A tyrosine on a β-strand of the target lay at the heart of this site, contacted by both a strand and a helix of a 63-residue minibinder. The target was a DUF1444 family protein from Bacteroidota, possibly a single domain of it. Every structure and binding outcome here came from computation, not from experiment.

Target sequence: MGLFKKLFGKSEAAPALTPIEKDKVLVYPMIKDARWRGTSRVVHYPFVTNGDSLELTIVFAQDAGDNFEYIMPADLENEAVKENFNKWKQNIDNYPFEIERSQTLDNRVIFASGNDHSSEKILSAAFLAEACKALNTDRIIISAPRRRCLMITSYHEDFPMLENFFYFHFVAFREEDYGNEVITEMVFVADANKVEYAVPLGFRMNLYEKDGQRKLVYSTMDELFDEKGQVNFQKIIEKNKIQVTLPPQLS

Starting binder: LKQIIEITLKDGEIDIILGSEGGEIDDDVFKESVEDFIEKYEIEDPEKTRLFLNHVLDIHRNF

In silico complex, binder last:
């Protein structure tokens, strides 16, 4: 209950923008839904492509007070800006994080939430190694439904834990009251080195309380639940996975 | 006290909405809603569907 206020609790009016020094301000990656209207104008790499449909991109941003300024192709014509941009992988590797264990979920789920680029830590091999170590596992399932939100559990978790993990994933994805930008309803599977797959889940569940009423919205295809009335999450992950593409390494 | 039990089949997807205002979902009303759903949509495997919908009720009650 108080968990989501910690995940989402920051919104303030933006001050007037001051021009930034594009050759000095740190550049960070940002994962965006490919339908974001800026996609065609900014430097971007494909991240998740389902057949011919681009679903998620990686774009690049610099902090400009309460706003981001995105790296445009024309910016990279300036050699000093291009040199600064090329450090983005080092920048996300060094971006601060704190792993917090969920006591509500029996310490089997971790958060690394609350910072503007927290969701993009999944692009850092060092972070993924720390997450796998914290969960004592070789593979993880990652929820990054909105900007600043990052929740991780072991790929090898049992059904009750995966059900709870997906409950919180869908609640976070649908939570509009805090104003965090939506990223994706998909989850990711990673090892200690990289994100391997994105997984469109093919079911939805939301348990929430609004205006004095507790609500459950649960939707699934009939074929996704078994003879015991349970959704087979491992089957969904294995059947629906979409291999991700990572930006080329720059030196 | 009002309660919401809506179970529909849309495009091959079972949609269920459970809600209550200051109270609990009534077991007998829920069972009736499940049987009405099974009959209305001529569900092929009623026992599997009952197990699924009861599982969803358990989720609602535990969170």
């Amino acid at each position: 209950m108080g968990l989501f206020k910690k995940l989402f609790g920051k919104s303030e009016a933006a001050p007037a923008l001051t021009p930034i020094e594009k050759d000095k301000v740190l550049v960070y990656p940002m994962i965006k839904d490919a339908r974001w209207r800026g996609t065609s104008r900014v430097v971007h790499y494909p991240f998740v492509t389902n057949g011919d449909s681009l679903e998620l991109t990686i774009v690049f941003a610099q902090d400009a007070g309460d706003n981001f300024e995105y790296i445009m192709p024309a910016d990279l014509e300036n050699e000093a800006v291009k040199e600064n941009f090329n450090k983005w992988k080092q920048n996300i590797d060094n971006y601060p994080f704190e792993i917090e264990r969920s006591q509500t979920l029996d310490n089997r789920v971790i958060f690394a939430s609350g910072n503007d680029h927290s969701s993009e830590k999944i692009l850092s091999a060092a972070f993924l190694a720390e997450a796998c170590k914290a969960l004592n596992t070789d593979r993880i399932i990652i929820s990054a439904p909105r900007r600043r939100c990052l929740m991780i559990t072991s790929y090898h978790e049992d059904f009750p834990m995966l059900e709870n993990f997906f409950y919180f994933h869908f609640v976070a994805f649908r939570e509009e009251d805090y104003g965090n930008e939506v990223i994706t309803e998909m989850v990711f599977v990673a090892d200690a080195n990289k994100v391997e797959y994105a997984v469109p889940l093919g079911f939805r569940m939301n348990l929430y309380e609004k205006d004095g009423q507790r609500k459950l919205v649960y939707s699934t295809m009939d074929e996704l639940f078994d003879e015991k009335g349970q959704v087979n999450f491992q089957k969904i992950i294995e059947k629906n996975k979409i291999q991700v593409t990572l930006p080329p390494q720059l030196s | 006290l009002k309660q919401i039990i809506e179970i529909t089949l849309k495009d091959g997807e079972i949609d269920i909405i459970l809600g209550s205002e200051g109270g609990e979902i009534d077991d007998d009303v829920f069972k009736e809603s499940v049987e009405d759903f099974i009959e209305k949509y001529e569900i092929e495997d009623p026992e599997k569907t009952r197990l699924f919908l009861n599982h969803v009720l358990d989720i609602h009650r535990n969170f």

That tyrosine was Tyr218. The binder's second strand and the loop before it paired with the target through backbone hydrogen bonds to Arg214, Leu216, Tyr218, Thr220 and Asp222. The binder's second helix covered target Leu216 and Tyr218, and also met the target loop from Phe225 to Gly229 and the helical residues Phe159 and Glu163. Each trial changed the best design so far and was compared with it.

## Trial 1: His55Ser

Binder His55, on the second helix, rested against target Phe159 and hydrogen-bonded to Glu163. With serine there, the design ranked far lower, and histidine stayed. No reliable complex was predicted. Serine was probably too short to reach the carboxylate or replace the ring's packing.

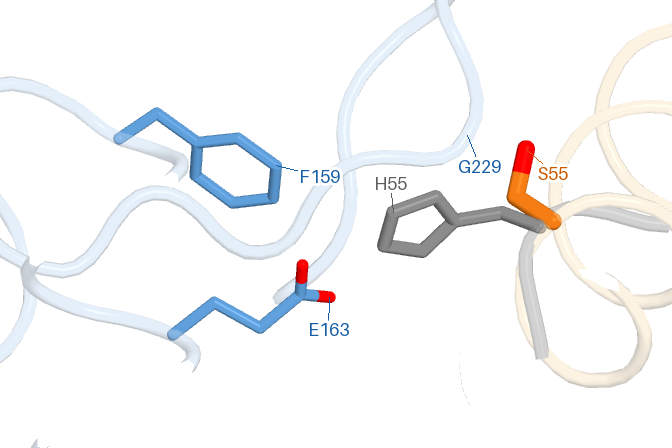
His55Ser laid onto the earlier pose, with the old side chain gray, the new one orange and target Phe159, Glu163 and Gly229 blue. Here and below, any dashes link polar atoms that lie close in one sampled model; the text follows the consensus of the predictions, so the two can differ.

## Trial 2: Gly12Ile

Binder Gly12, in the loop before the pairing strand, made a backbone hydrogen bond with target Asp222. Isoleucine was predicted to be very damaging and was dropped. The binder's placement became uncertain, perhaps because a β-branched residue crowded the target or could not adopt glycine's backbone shape.

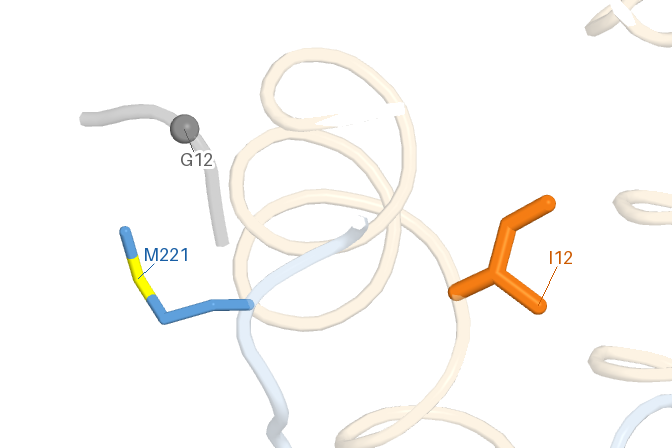
Gly12Ile overlaid on the earlier pose, beside target Met221.

## Trial 3: Gly19Asp

Aspartate replaced binder Gly19, a strand residue that only grazed target Gln213, Arg214 and Lys215. The variant was a much poorer predicted binder and was set aside. It gave no trustworthy pose, despite the basic residues nearby. Aspartate holds its charge close to the backbone and generally suits strands badly, which may have unsettled the pairing.

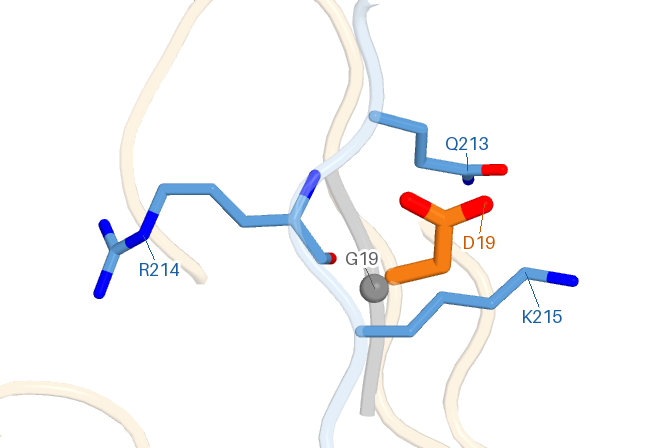
Gly19Asp placed on the earlier pose, with target Gln213, Arg214 and Lys215.

## Trial 4: Leu18Tyr

Binder Leu18 met target Leu216 through both backbone hydrogen bonding and packing. Changing it to tyrosine was expected to hurt badly, so leucine remained. No dependable binding mode emerged. The long, polar-tipped ring may not have fitted where a compact aliphatic side chain had.

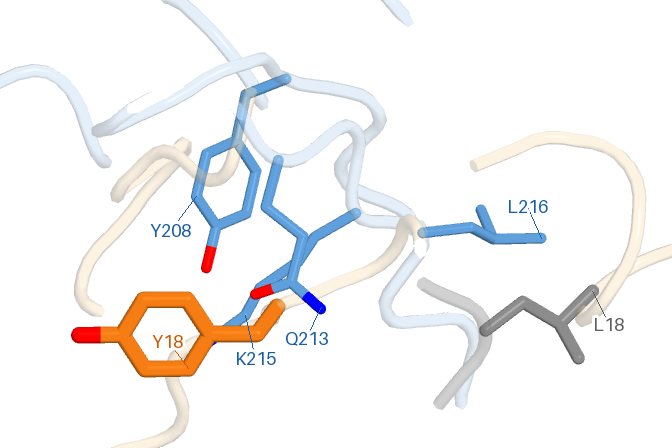
Leu18Tyr superimposed on the earlier pose, among target Tyr208, Gln213, Lys215 and Leu216.

## Trial 5: Glu13Arg

This change reversed the charge of binder Glu13, which lay at the start of the pairing strand against target Ser219, Thr220 and Met221. The variant ranked far higher and became the best design so far. Arg13 hydrogen-bonded to Ser219 while still resting on Thr220 and Met221. Elsewhere, binder His60 gained packing against target Arg214, and binder Val56 lost contact with target Leu216. Arginine's reach and hydrogen-bond donors probably suited this spot, and its charge may have complemented the acidic stretch around target Asp222.

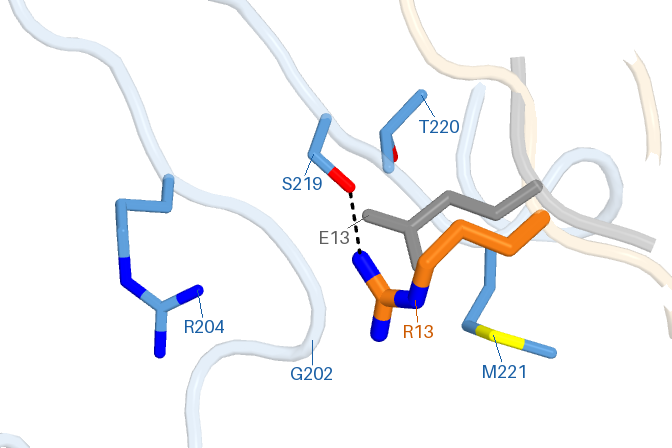
Glu13Arg with target Gly202, Arg204, Ser219, Thr220 and Met221.

## Trial 6: His55Asp

Binder His55, now packed against and hydrogen-bonded to target Glu163, became aspartate. This design was predicted to bind far worse and was discarded. It could not be placed reliably. Repulsion from Glu163 may have contributed, but neutral serine had also fared badly, so losing histidine's ring and reach was the likelier common cause.

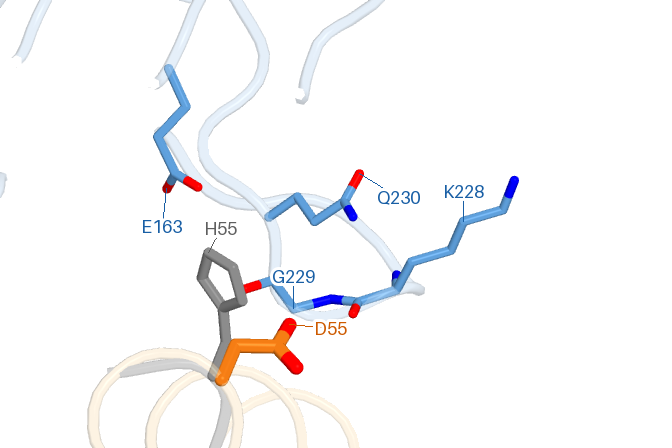
His55Asp laid onto the earlier pose, near target Glu163, Lys228, Gly229 and Gln230.

## Trial 7: Leu51Lys

On the binder's helix, Leu51 leaned on Lys228 of the target loop. Lysine in its place was predicted to be tolerated, with no real gain, and was not adopted. Lys51 still touched Lys228. The two flexible side chains could presumably meet through their hydrocarbon portions while holding their charges apart.

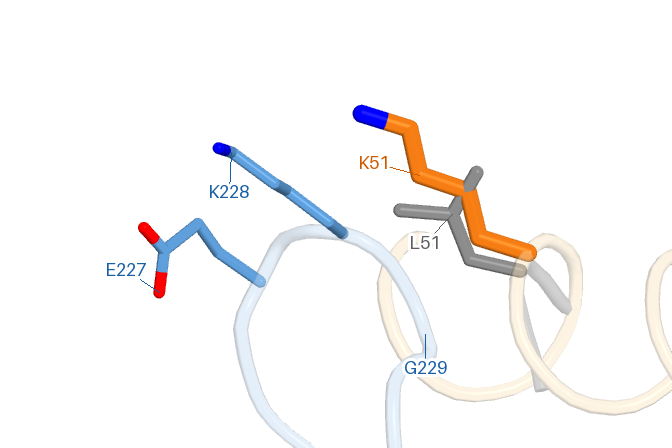
Leu51Lys beside target Glu227, Lys228 and Gly229.

## Trial 8: Leu18Asp

Aspartate took the place of binder Leu18, the strand partner of target Leu216. The design ranked far lower and was not kept. As with tyrosine, there was no convincing complex to inspect. A short, charged side chain probably made a poor neighbor for Leu216, and together the two variants suggested a need for a medium-sized nonpolar residue.

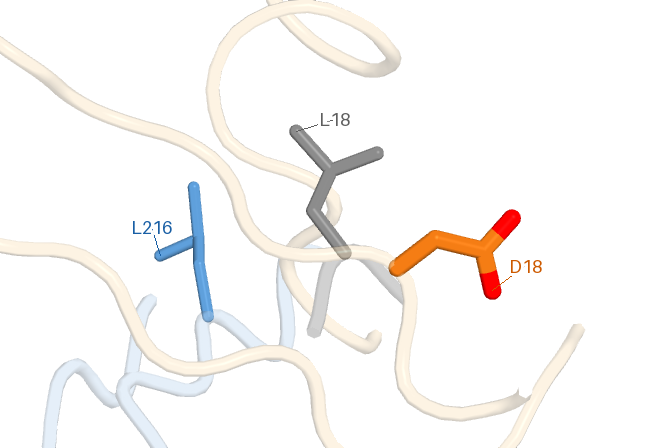
Leu18Asp overlaid on the earlier pose, next to target Leu216.

## Trial 9: Leu51Ala

Binder Leu51, still against target Lys228, was shortened to alanine. The result was a better predicted binder, and the change was carried forward alongside Glu13Arg. Ala51 kept the contact with Lys228, so the contacts did not explain the gain. Alanine favors helices, and it may also have left the target loop more room than leucine or lysine did.

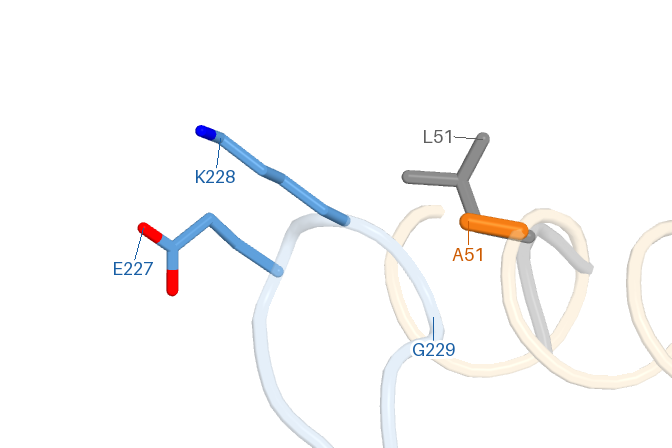
Leu51Ala beside target Glu227, Lys228 and Gly229.

## Trial 10: Gly19Glu

Binder Gly19, which just brushed target Gln213, Arg214 and Lys215, became glutamate. The change was predicted to be advantageous and joined the best design so far. Glu19 lay against target Lys215, and binder Glu21 gained packing and a hydrogen bond with target Gln213. Charge alone could not account for this, given the result with aspartate. Glutamate's extra length and greater ease in strands may have made the difference, although aspartate had been tested without Glu13Arg + Leu51Ala.

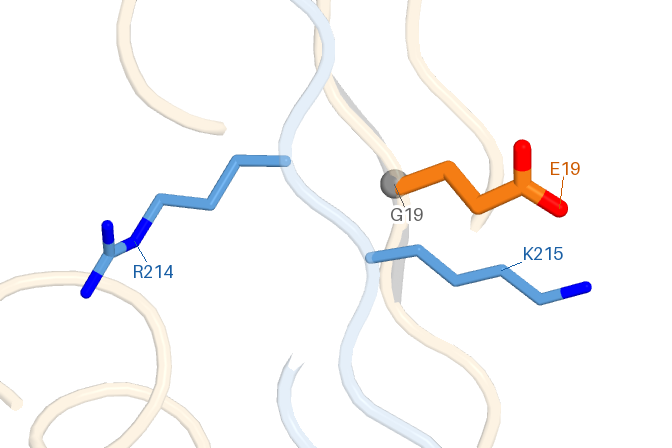
Gly19Glu with target Arg214 and Lys215.

## Trial 11: Ile16Val

Valine replaced binder Ile16, which paired with the backbone of target Tyr218 and packed against that residue. The design ranked about the same, and isoleucine stayed. Val16 kept the backbone bond but lost the packing. Binder Leu18 also stopped packing against target Leu216, and binder Glu21 let go of target Gln213. A new backbone hydrogen bond between binder Gly22 and target Gly212 may have offset these losses.

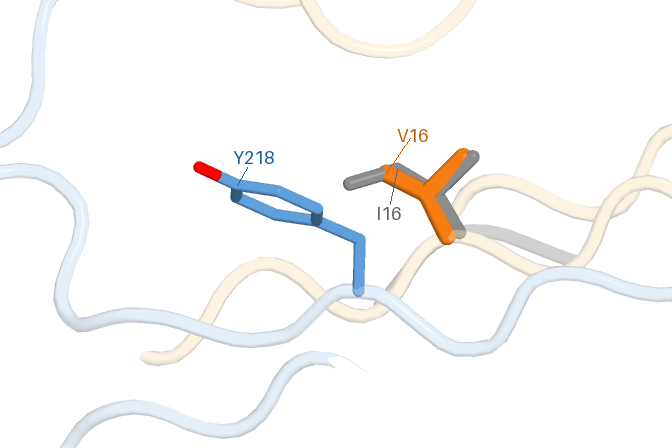
Ile16Val next to target Tyr218.

## Trial 12: Lys48Tyr

Binder Lys48 extended from the helix along target Phe225, Asp226 and Glu227. Tyrosine there was expected to hurt severely and was not taken forward. The prediction settled on no credible pose. A flexible, positive side chain probably matched this acidic loop in a way that a rigid, neutral ring could not.

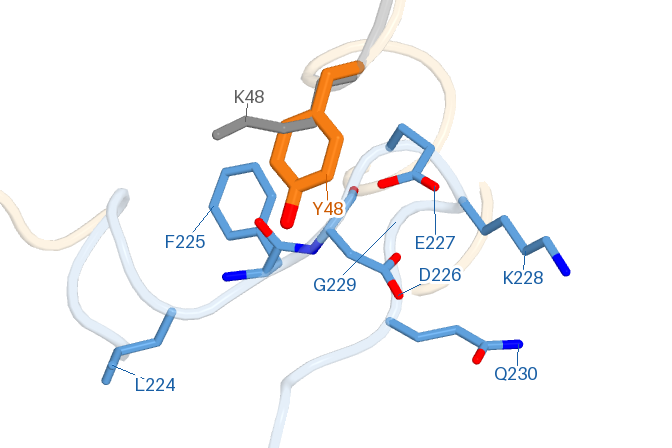
Lys48Tyr placed on the earlier pose, along target residues Leu224 to Gln230.

## Trial 13: Val56Met

Binder Val56, a helix residue touching target Tyr218, became methionine. Predicted binding hardly moved, so valine was retained. Met56 reached target Leu216 as well as Tyr218, binder Phe63 met target Leu207, and the backbone bond from binder Gly22 to target Gly212 appeared. However, binder Ile59 lost target Tyr218 and binder Glu21 lost target Gln213. The longer side chain seemed to trade one set of contacts for another.

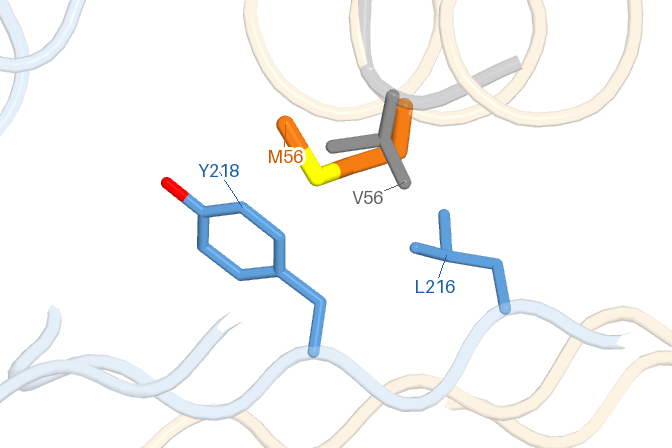
Val56Met with target Leu216 and Tyr218.

## Trial 14: Glu21Asn

At the far end of the pairing strand, binder Glu21 touched target Gln213 and hydrogen-bonded to it. Asparagine was expected neither to help nor to hurt, and was left out. Asn21 stayed against Gln213 without the hydrogen bond, while binder Gly22 bonded to the backbone of target Gly212, plausibly an even exchange.

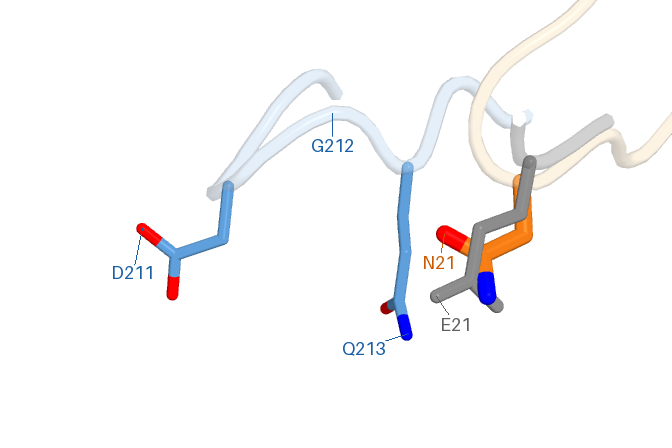
Glu21Asn near target Asp211, Gly212 and Gln213.

## Trial 15: Thr49Val

Binder Thr49, on the helix, made only glancing contact with target Phe225. Swapping it for the similarly shaped valine left the ranking essentially level, and threonine remained. Val49 did pack against Phe225, but the added nonpolar contact was apparently too minor to matter.

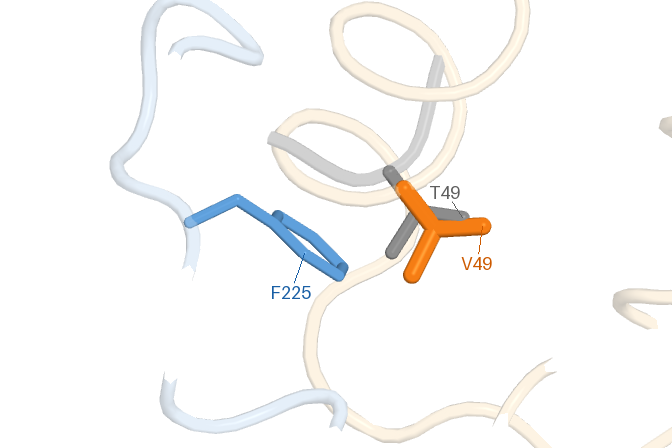
Thr49Val beside target Phe225.

## Trial 16: Phe52His

Histidine replaced binder Phe52, which sat among target Tyr218, Thr220, Phe225 and Gly229. The change was predicted to be tolerated but brought no advantage, and it was not kept. His52 lost Thr220, held the other contacts and hydrogen-bonded to the backbone of Gly229. Binder Gly22 gained its backbone bond with target Gly212, while binder Leu18 lost packing with target Leu216 and binder Glu21 parted from target Gln213. A flat ring probably filled enough of the same space, with the new hydrogen bonds making up the rest.

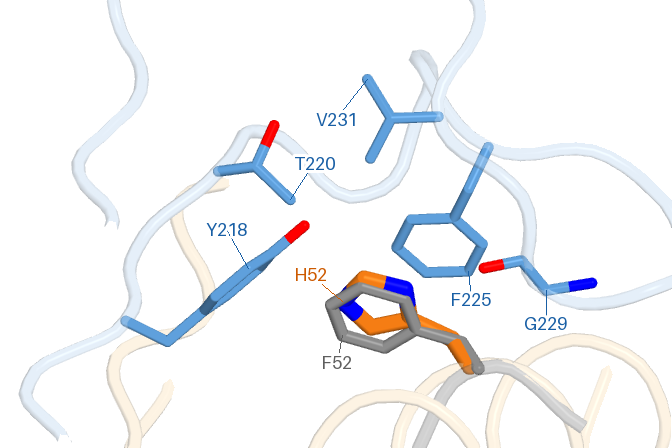
Phe52His among target Tyr218, Thr220, Phe225, Gly229 and Val231.

## The resulting design

The best design overall carried Glu13Arg + Gly19Glu + Leu51Ala. It ranked far higher than the start, and its interface was predicted with confidence.

Final binder: LKQIIEITLKDGRIDIILESEGGEIDDDVFKESVEDFIEKYEIEDPEKTRAFLNHVLDIHRNF

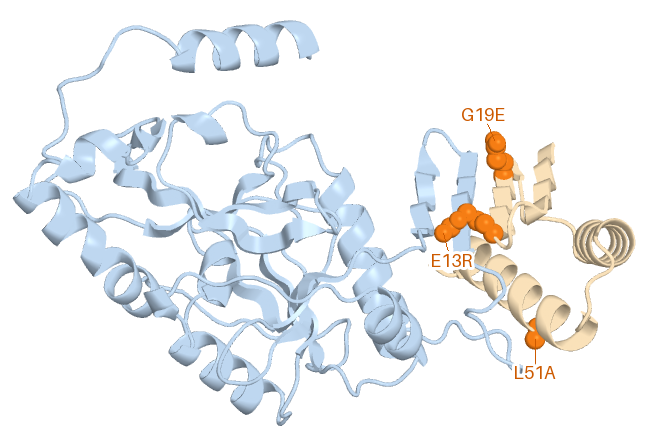
The whole final complex, with the target pale blue, the binder pale orange and the side chains of Glu13Arg + Gly19Glu + Leu51Ala as orange spheres.

## What this target wanted from a binder

The predictions favored a binder that paired its backbone, at positions 12, 14, 16, 18 and 20, with the target from Arg214 to Asp222. Along that stretch they preferred glycine at 12 and leucine at 18. Arginine at 13 gave the largest predicted gain, and in the final model it hydrogen-bonded to target Ser219 and the backbone of Gly202. Glutamate at 19 was favored beside target Lys215.

On the binder's helix, the predictions favored lysine at 48 along the acidic loop, a small residue at 51, and histidine at 55 against target Glu163. Either ring tried at 52 served beside target Tyr218 and Phe225. Binder Ile59, His60 and Phe63 extended the interface but were never varied. Positions 16, 21, 49 and 56 each accepted the one modest change tried there.

The changes to avoid, by these predictions, were a bulky branched residue at binder position 12, tyrosine or aspartate at 18, aspartate at 19, tyrosine at 48, and short polar side chains at 55.